Q: How does a nanobody grip a surface that mixes greasy aromatic rings with loops full of polar and charged groups? That is the problem posed by the FKBP-type domain of trigger factor from Bdellovibrio bacteriovorus.

The target sequence: GDIAVINFEGFMGGAPLENGSGTDHHLELGAKQFIEGFEDGIVGMKKGETKTLSLKFPDPYHSAELAGKPVEFKVTLNQIKAKVLP

The starting nanobody: QVQLQESGGGLVQAGGSLRLSCTVSGRISSPNIMGWFRQAAGKGREFVAAMNWGDGSTYHTDSVKGRFTISKDSAKNTMYLQMNSLKPEDTAVYYCAHLHLFARGLTPLSVINWGQGTQVTVSS

Predicted complex (target, then binder):
Amino acid sequence: GDIAVINFEGFMGGAPLENGSGTDHHLELGAKQFIEGFEDGIVGMKKGETKTLSLKFPDPYHSAELAGKPVEFKVTLNQIKAKVLP
Amino acid sequence: QVQLQESGGGLVQAGGSLRLSCTVSGRISSPNIMGWFRQAAGKGREFVAAMNWGDGSTYHTDSVKGRFTISKDSAKNTMYLQMNSLKPEDTAVYYCAHLHLFARGLTPLSVINWGQGTQVTVSS
């Protein structure tokens, strides 16, 4: 339900993923938009906090290059917003 | 904030062609997948085609492969869907969609932003 406004950067094998970052991205918690574990890793973060998440891309995945591979995300929580439903 | 506007829908006879456009307002400089979904009457939205905005990689659902081609014009910040050899079963509202590179899958649940939709009707 709630919206997390985040900055993030993805790393594989210690190297930044090309085009693997985002700034002020609005992520709806519970919508399952990103790979599994991403939202769960944000639960409990405080505004302004930075956390590293260790996740794995799904297998199968639409990107064969990424399928099943480990990835780390450095995530900063900028803001939490309540989702307004009509 | 990213806003998406579709155009180019209409009525066409089976075997015909249409070209849909999706104009992107706002900045999509982050790693992004842009794509097309469609929704036939009484059904859920289903994936049609997508492209990785950065490297140009494309993905198509099996039923449109070889008939539909996704492309972009980066200077106009516009994505296109060229639909050839249209069939009545292609009749649907077509939606432009924005997904992140790390989307869980090419499914409606992973879509960050939707366009308003454009109707495509293919008559027999």

A: It has to cover the rings while finding partners for any polar atoms it buries, and the starting design has no convincing modelled placement. All structures and outcomes here come from computation, not from an assay. Numbering runs sequentially along each chain, without an antibody scheme, and every substitution is in the binder.

Q: Would you expect F102Y/L109R, in CDR3, to help it engage the target?

A: Yes, it should help, and it becomes the running best. A defined pose appears, with Tyr102 among the target's Phe8, Leu17, Gly20, Phe57 and Phe73. Its hydroxyl bonds to the Gly20 backbone, and its own backbone pairs with Ile35. Arg109 lies against target Ala31 and Lys32, despite sharing the lysine's charge. This mutant cannot divide the credit between them.

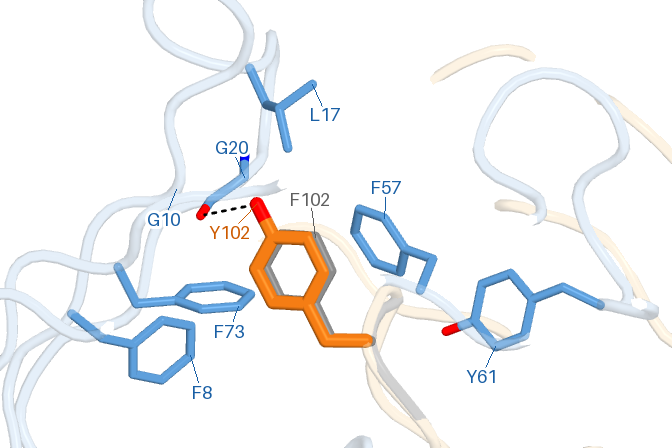
F102Y near target Phe8, Leu17, Phe57 and Phe73, with the old side chain gray, the new one orange and target residues blue. Each close-up shows one of several predicted models, with close polar atoms joined by dashes; the discussion ignores those that don't recur across predictions.

Q: Does L106K do anything to predicted binding?

A: Yes, it weakens it greatly. CDR3's Leu106 rests against target His62, and with lysine the pose becomes uncertain. A flexible, charged chain may cover that ring poorly.

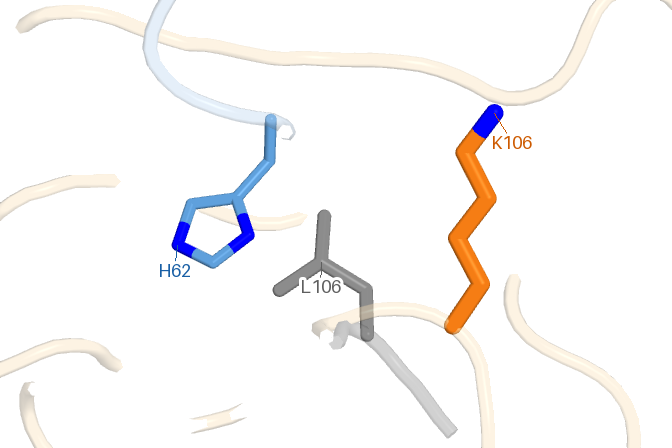
L106K, laid onto the earlier design's pose, near target His62.

Q: Would you expect P31M/G105D to loosen the hold?

A: No, the predicted hold is about the same, so neither substitution is kept. In CDR1, Met31 retains proline's contact with target Asn19 and adds Gly20, while Asp105, like glycine, only grazes His62. Binder Ile33 loses its His62 contact, but Arg109 escapes the nearby charge of Lys32, so small changes may cancel.

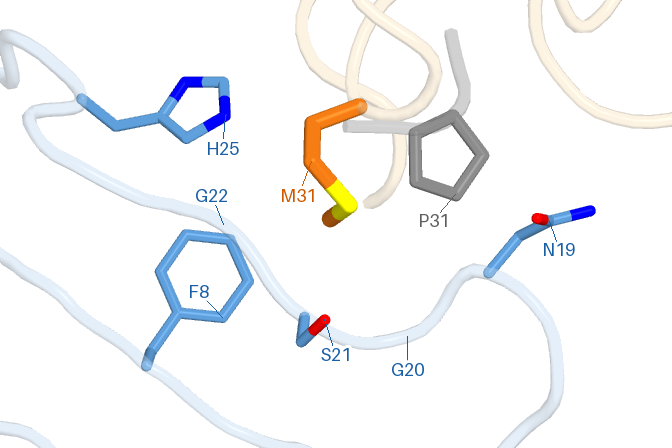
P31M near target Asn19, Gly20 and Ser21.

Q: Does R104L/G105N push the predicted affinity up or down?

A: Down, and the pose is no longer dependable. Arg104 lies along target Lys32, Ile35 and Glu36, pairs backbones with Gln33 and hydrogen-bonds to the Phe34 backbone. Leucine's side chain cannot make that last bond, a plausible cause, though Asn105 also replaces a flexible glycine.

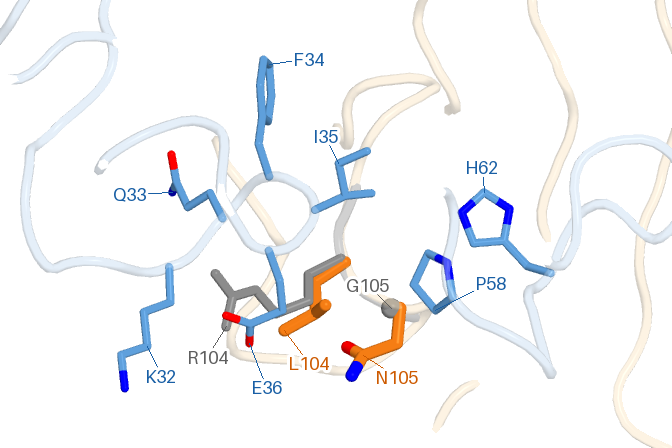
R104L/G105N near target Lys32 through Glu36 and His62.

Q: Is A103G predicted to bind worse than the running best?

A: Yes, worse, with no settled placement. Ala103 hydrogen-bonds through its backbone to target Tyr61. Glycine could do that too, so its extra flexibility may be what unsettles the loop.

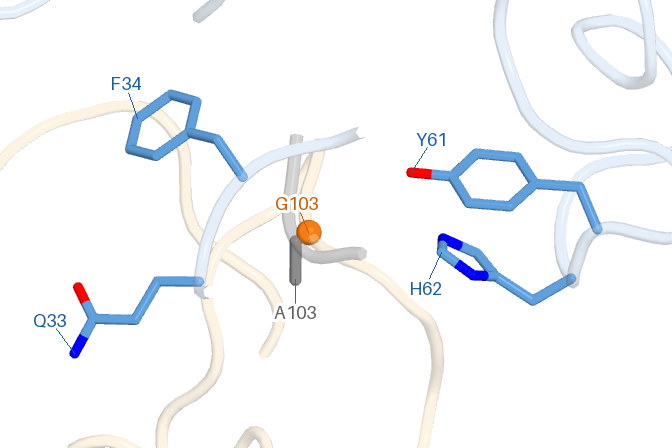
A103G near target Phe34, Tyr61 and His62.

Q: Is L106N/S110T expected to bind more tightly than the running best?

A: No, less tightly, and the modelled docking becomes doubtful. Ser110 only skims target Lys32 and Gln33, whereas Leu106 covers His62. Losing the leucine is the likelier cause, though threonine may contribute.

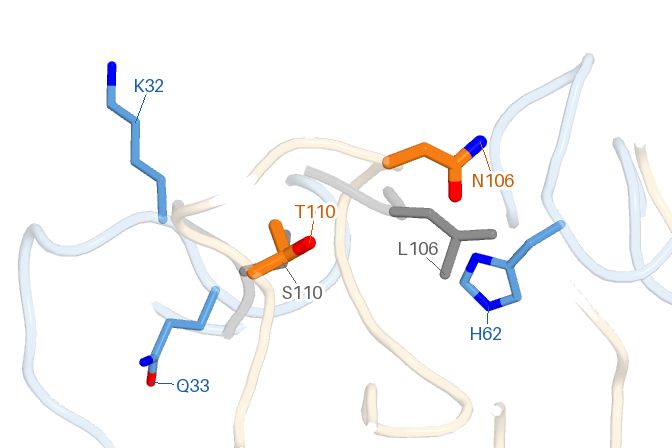
L106N/S110T near target Lys32, Gln33 and His62.

Q: Would you expect Y102M to help engagement?

A: No, it should hinder it, and no clear pose survives. Methionine is hydrophobic, but has neither a ring to set among the target's phenylalanines nor a hydroxyl for the Gly20 backbone.

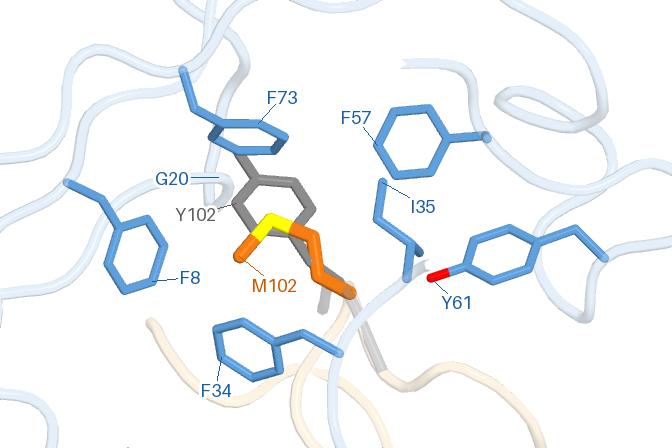
Y102M near target Phe8, Phe57 and Phe73.

Q: Does Y102F/S110G change predicted binding at all?

A: Yes, it weakens it and leaves the placement unresolved. Phenylalanine keeps the ring but gives up the bond to target Gly20. That suggests the hydroxyl matters, although glycine at the lightly touching position 110 could also loosen CDR3.

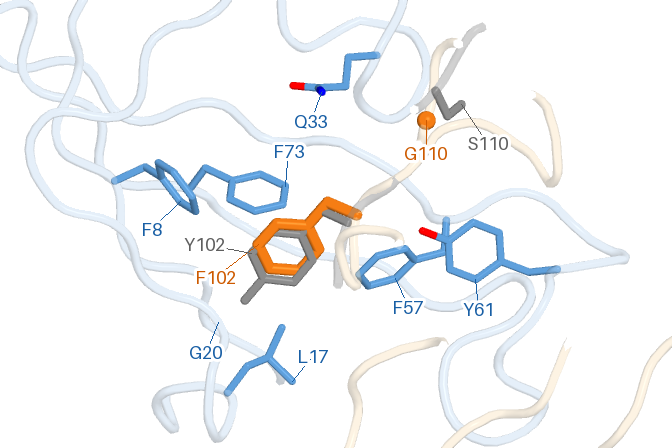
Y102F/S110G near target Phe8, Gly20, Gln33 and Phe57.

Q: Would you expect G54R/H100Y to loosen the hold?

A: Yes, the predicted hold loosens, and the pose is uncertain. CDR2's Gly54 has no regular target partner, while CDR3's His100 sits against target Phe8 and Phe34. The larger tyrosine may crowd them, but arginine's part is unknown.

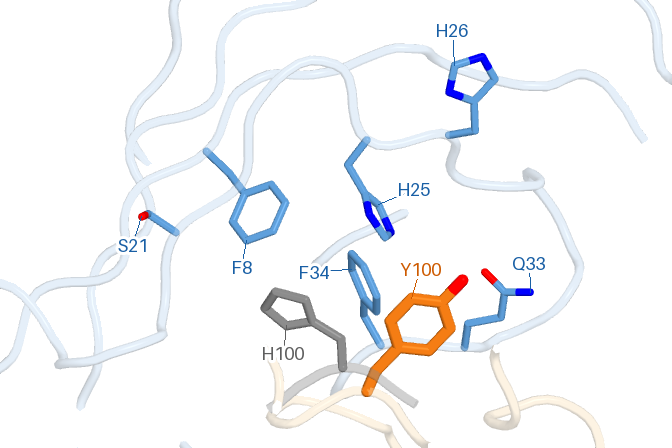
H100Y near target Phe8, His25 and Phe34.

Q: Which way does L101W/A103Y move the predicted affinity?

A: Far down, with no trustworthy pose. Leu101 and Ala103 both make backbone hydrogen bonds to target Tyr61. Large rings flanking Tyr102 probably keep this stretch from approaching closely enough.

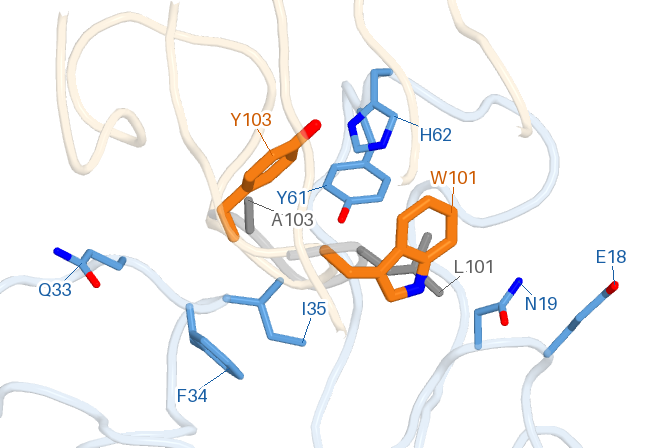
L101W/A103Y near target Asn19, Phe34 and Tyr61.

Q: Is N32E, in CDR1, a worse predicted binder than the running best?

A: No, it is better, and it is carried forward. Asn32 has no lasting contact, and Glu32 merely brushes target His25. Elsewhere, binder His100 gains contact with Gln33 and Tyr102 with Phe34, while Pro31 leaves Asn19 and Ile33 leaves His62. Binder Asp55 also moves clear of the like-charged Glu65. The benefit seems indirect.

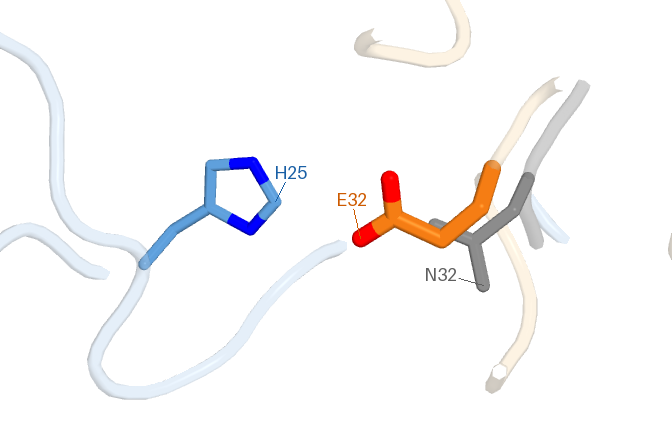
N32E near target His25.

Q: Should Y102E/V111H bind more tightly?

A: No, far less tightly in the prediction, which finds no reliable placement. Glutamate would bring a charge into the hydrophobic pocket that Tyr102 fills, probably at great cost. Replacing Val111 may also disturb its backbone bond to target Gln33.

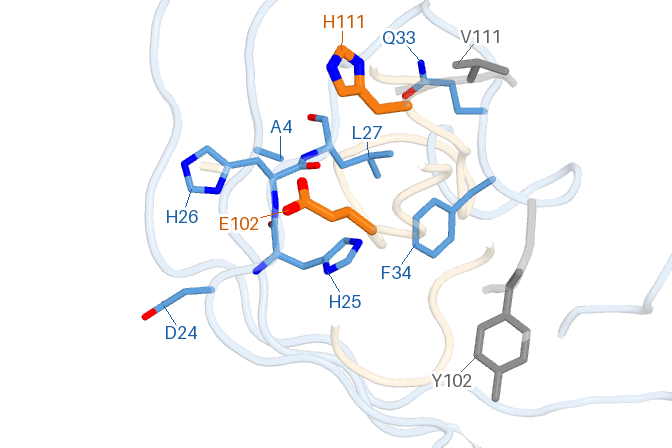
Y102E/V111H, laid onto the earlier design's pose, near target His25, Gln33 and Phe34.

Q: Would you expect G54L/H100I to help engagement?

A: No, it should hinder it. Leu54 presses on target Asn19, which glycine only grazes. Ile100 still meets target His25 and Phe34, but loses histidine's hydrogen bond to His25 and its Gln33 contact. Binder Pro31 and Ile33 regain their earlier contacts, yet Asp55 again approaches Glu65. The added packing apparently fails to repay these costs.

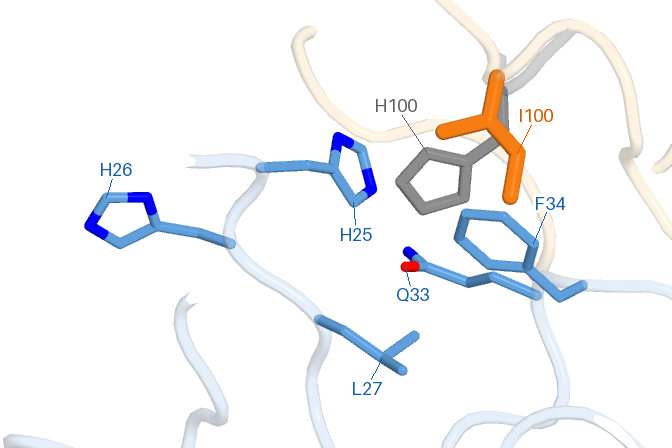
H100I near target His25, Gln33 and Phe34.

Q: Does I33T/G105T affect predicted binding?

A: Yes, it strengthens it and becomes the running best. Where Ile33 hardly reaches target His62, Thr33 sits against it and hydrogen-bonds to both its side chain and backbone. Thr105 has no steady partner. The pose shifts: binder Arg27 forms a salt bridge with Glu18, Ser29 touches Glu18 and Ser30 bonds to Glu65, while Pro31 leaves Ser21 and His100 leaves His25. Thr33 looks responsible, but Thr105 could be reshaping CDR3.

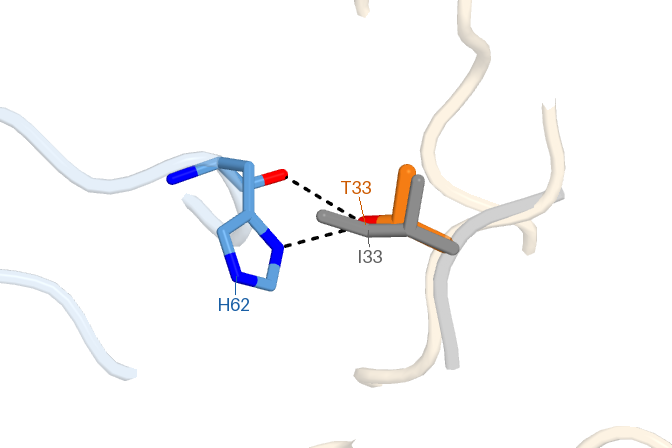
I33T near target His62, with the old binder laid onto the new pose.

Q: Would you expect R104D to loosen the hold?

A: Yes, the modelled hold loosens. Asp104 keeps the backbone pairing with target Gln33 and contact with Ile35, but loses Lys32, Glu36 and Phe34, including the hydrogen bond. This position seems to need arginine's reach and hydrogen-bond donors.

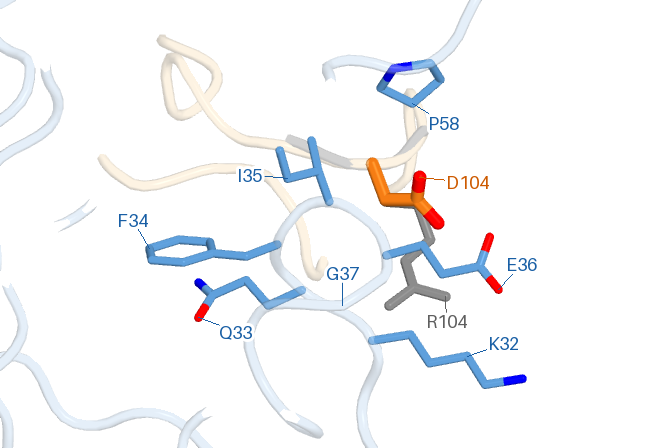
R104D near target Lys32 through Glu36.

Q: Does L106Y send the predicted affinity up or down?

A: Down. Tyrosine contacts target His62 just as leucine does. Binder Tyr102 gains a backbone bond to Tyr61, and Arg109 loses touch with Ala31. These contacts don't clearly explain the decline.

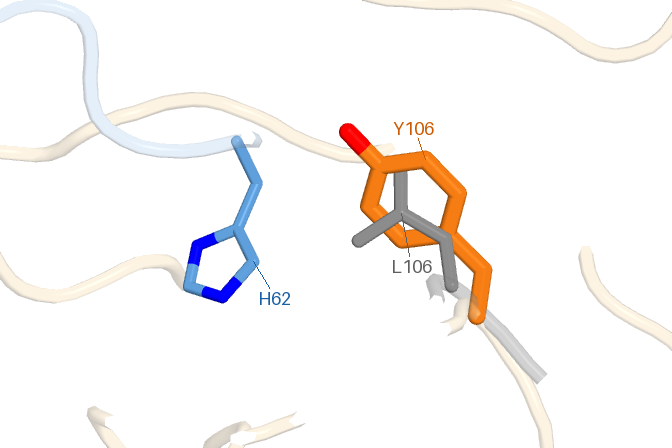
L106Y near target His62.

Q: Is E32D/Y102F predicted to be worse than the running best?

A: Yes, far worse. Glu32 by now touches and hydrogen-bonds to target Asn19, and aspartate does both. Phe102 keeps tyrosine's packing and backbone pairing but loses the hydroxyl's bonds to the Gly10 and Gly20 backbones. That points strongly to the hydroxyl, though the shorter Asp32 may share the cost.

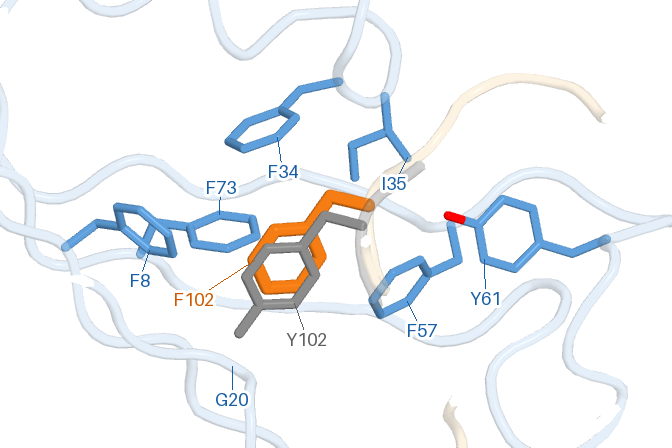
Y102F near target Phe8, Gly20, Phe57 and Phe73.

Q: Is S57R/I112S expected to bind more tightly?

A: Yes, more tightly, and both substitutions are kept. In CDR2, Arg57 reaches target Ala64, where serine has no stable contact. Position 112 in CDR3 has no steady partner before or after. Binder Ser110 gains a bond to the Gln33 backbone, while Thr33 loses its bond to the His62 backbone. Either substitution could account for the gain.

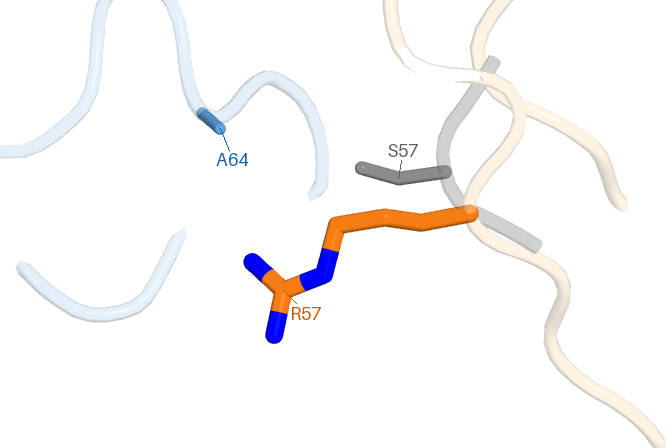
S57R near target Ala64.

Q: Would you expect D55L/A103T to help engagement?

A: No, it should hinder it. Leu55 trades aspartate's bond to the target Ala64 backbone for contact with Ala64 and Glu65. Thr103 keeps the backbone bonds to Tyr61 and His62 and adds contact with Gln33 and Phe34. Binder Asn52, Tyr59 and Arg104 gain hydrogen bonds, but Arg104 loses packing against Phe34, Arg109 leaves Ala31, and Ser110 loses its Gln33 bond. With such mixed changes, the cause is unclear.

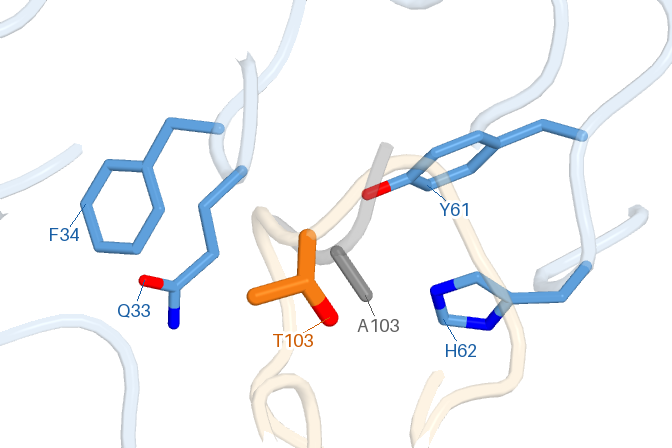
A103T near target Gln33, Phe34, Tyr61 and His62.

Q: Which design is best overall?

A: The one carrying N32E/I33T/S57R/F102Y/G105T/L109R/I112S. It is predicted to bind far better than the start, with a confidently modelled interface.

Its sequence: QVQLQESGGGLVQAGGSLRLSCTVSGRISSPETMGWFRQAAGKGREFVAAMNWGDGRTYHTDSVKGRFTISKDSAKNTMYLQMNSLKPEDTAVYYCAHLHLYARTLTPRSVSNWGQGTQVTVSS

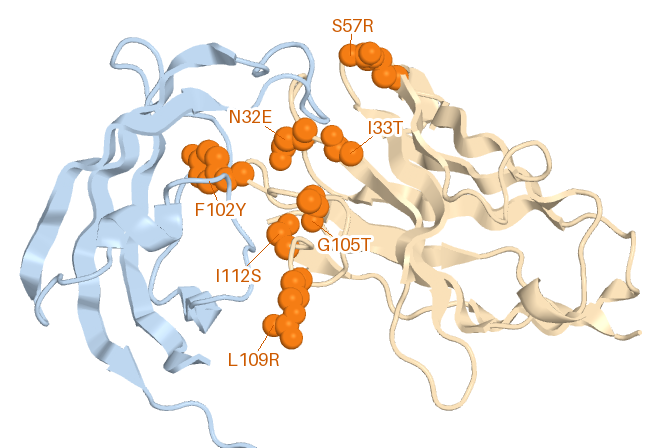
The final complex, with the target pale blue, the binder pale orange and side chains that differ from the start as orange spheres.

Q: What does this target want from a binder?

A: Above all, the predictions favor tyrosine at binder position 102, with its ring among target Phe8, Leu17, Phe34, Phe57 and Phe73 and its hydroxyl bonded to the Gly10 and Gly20 backbones. Beside it, they favor His100 against Phe8 and Phe34, and Leu101 and Ala103 with their backbones bonded to Tyr61. The long Arg104 follows the target's Lys32 to Glu36 loop, Leu106 covers His62, and Arg109 ends up in a salt bridge with Glu28.

Around that core, the favored partners are mostly polar: binder Arg27 for Glu18, Glu32 for Asn19, Thr33 for His62, and Asp55 and Arg57 for Ala64.

The predictions argue against losing the ring or hydroxyl at 102, putting aspartate at 104, glycine at 103, or lysine or tyrosine at 106. Less certainly, because those substitutions come in pairs, they also disfavor replacing His100 or adding bulk at 101 and 103.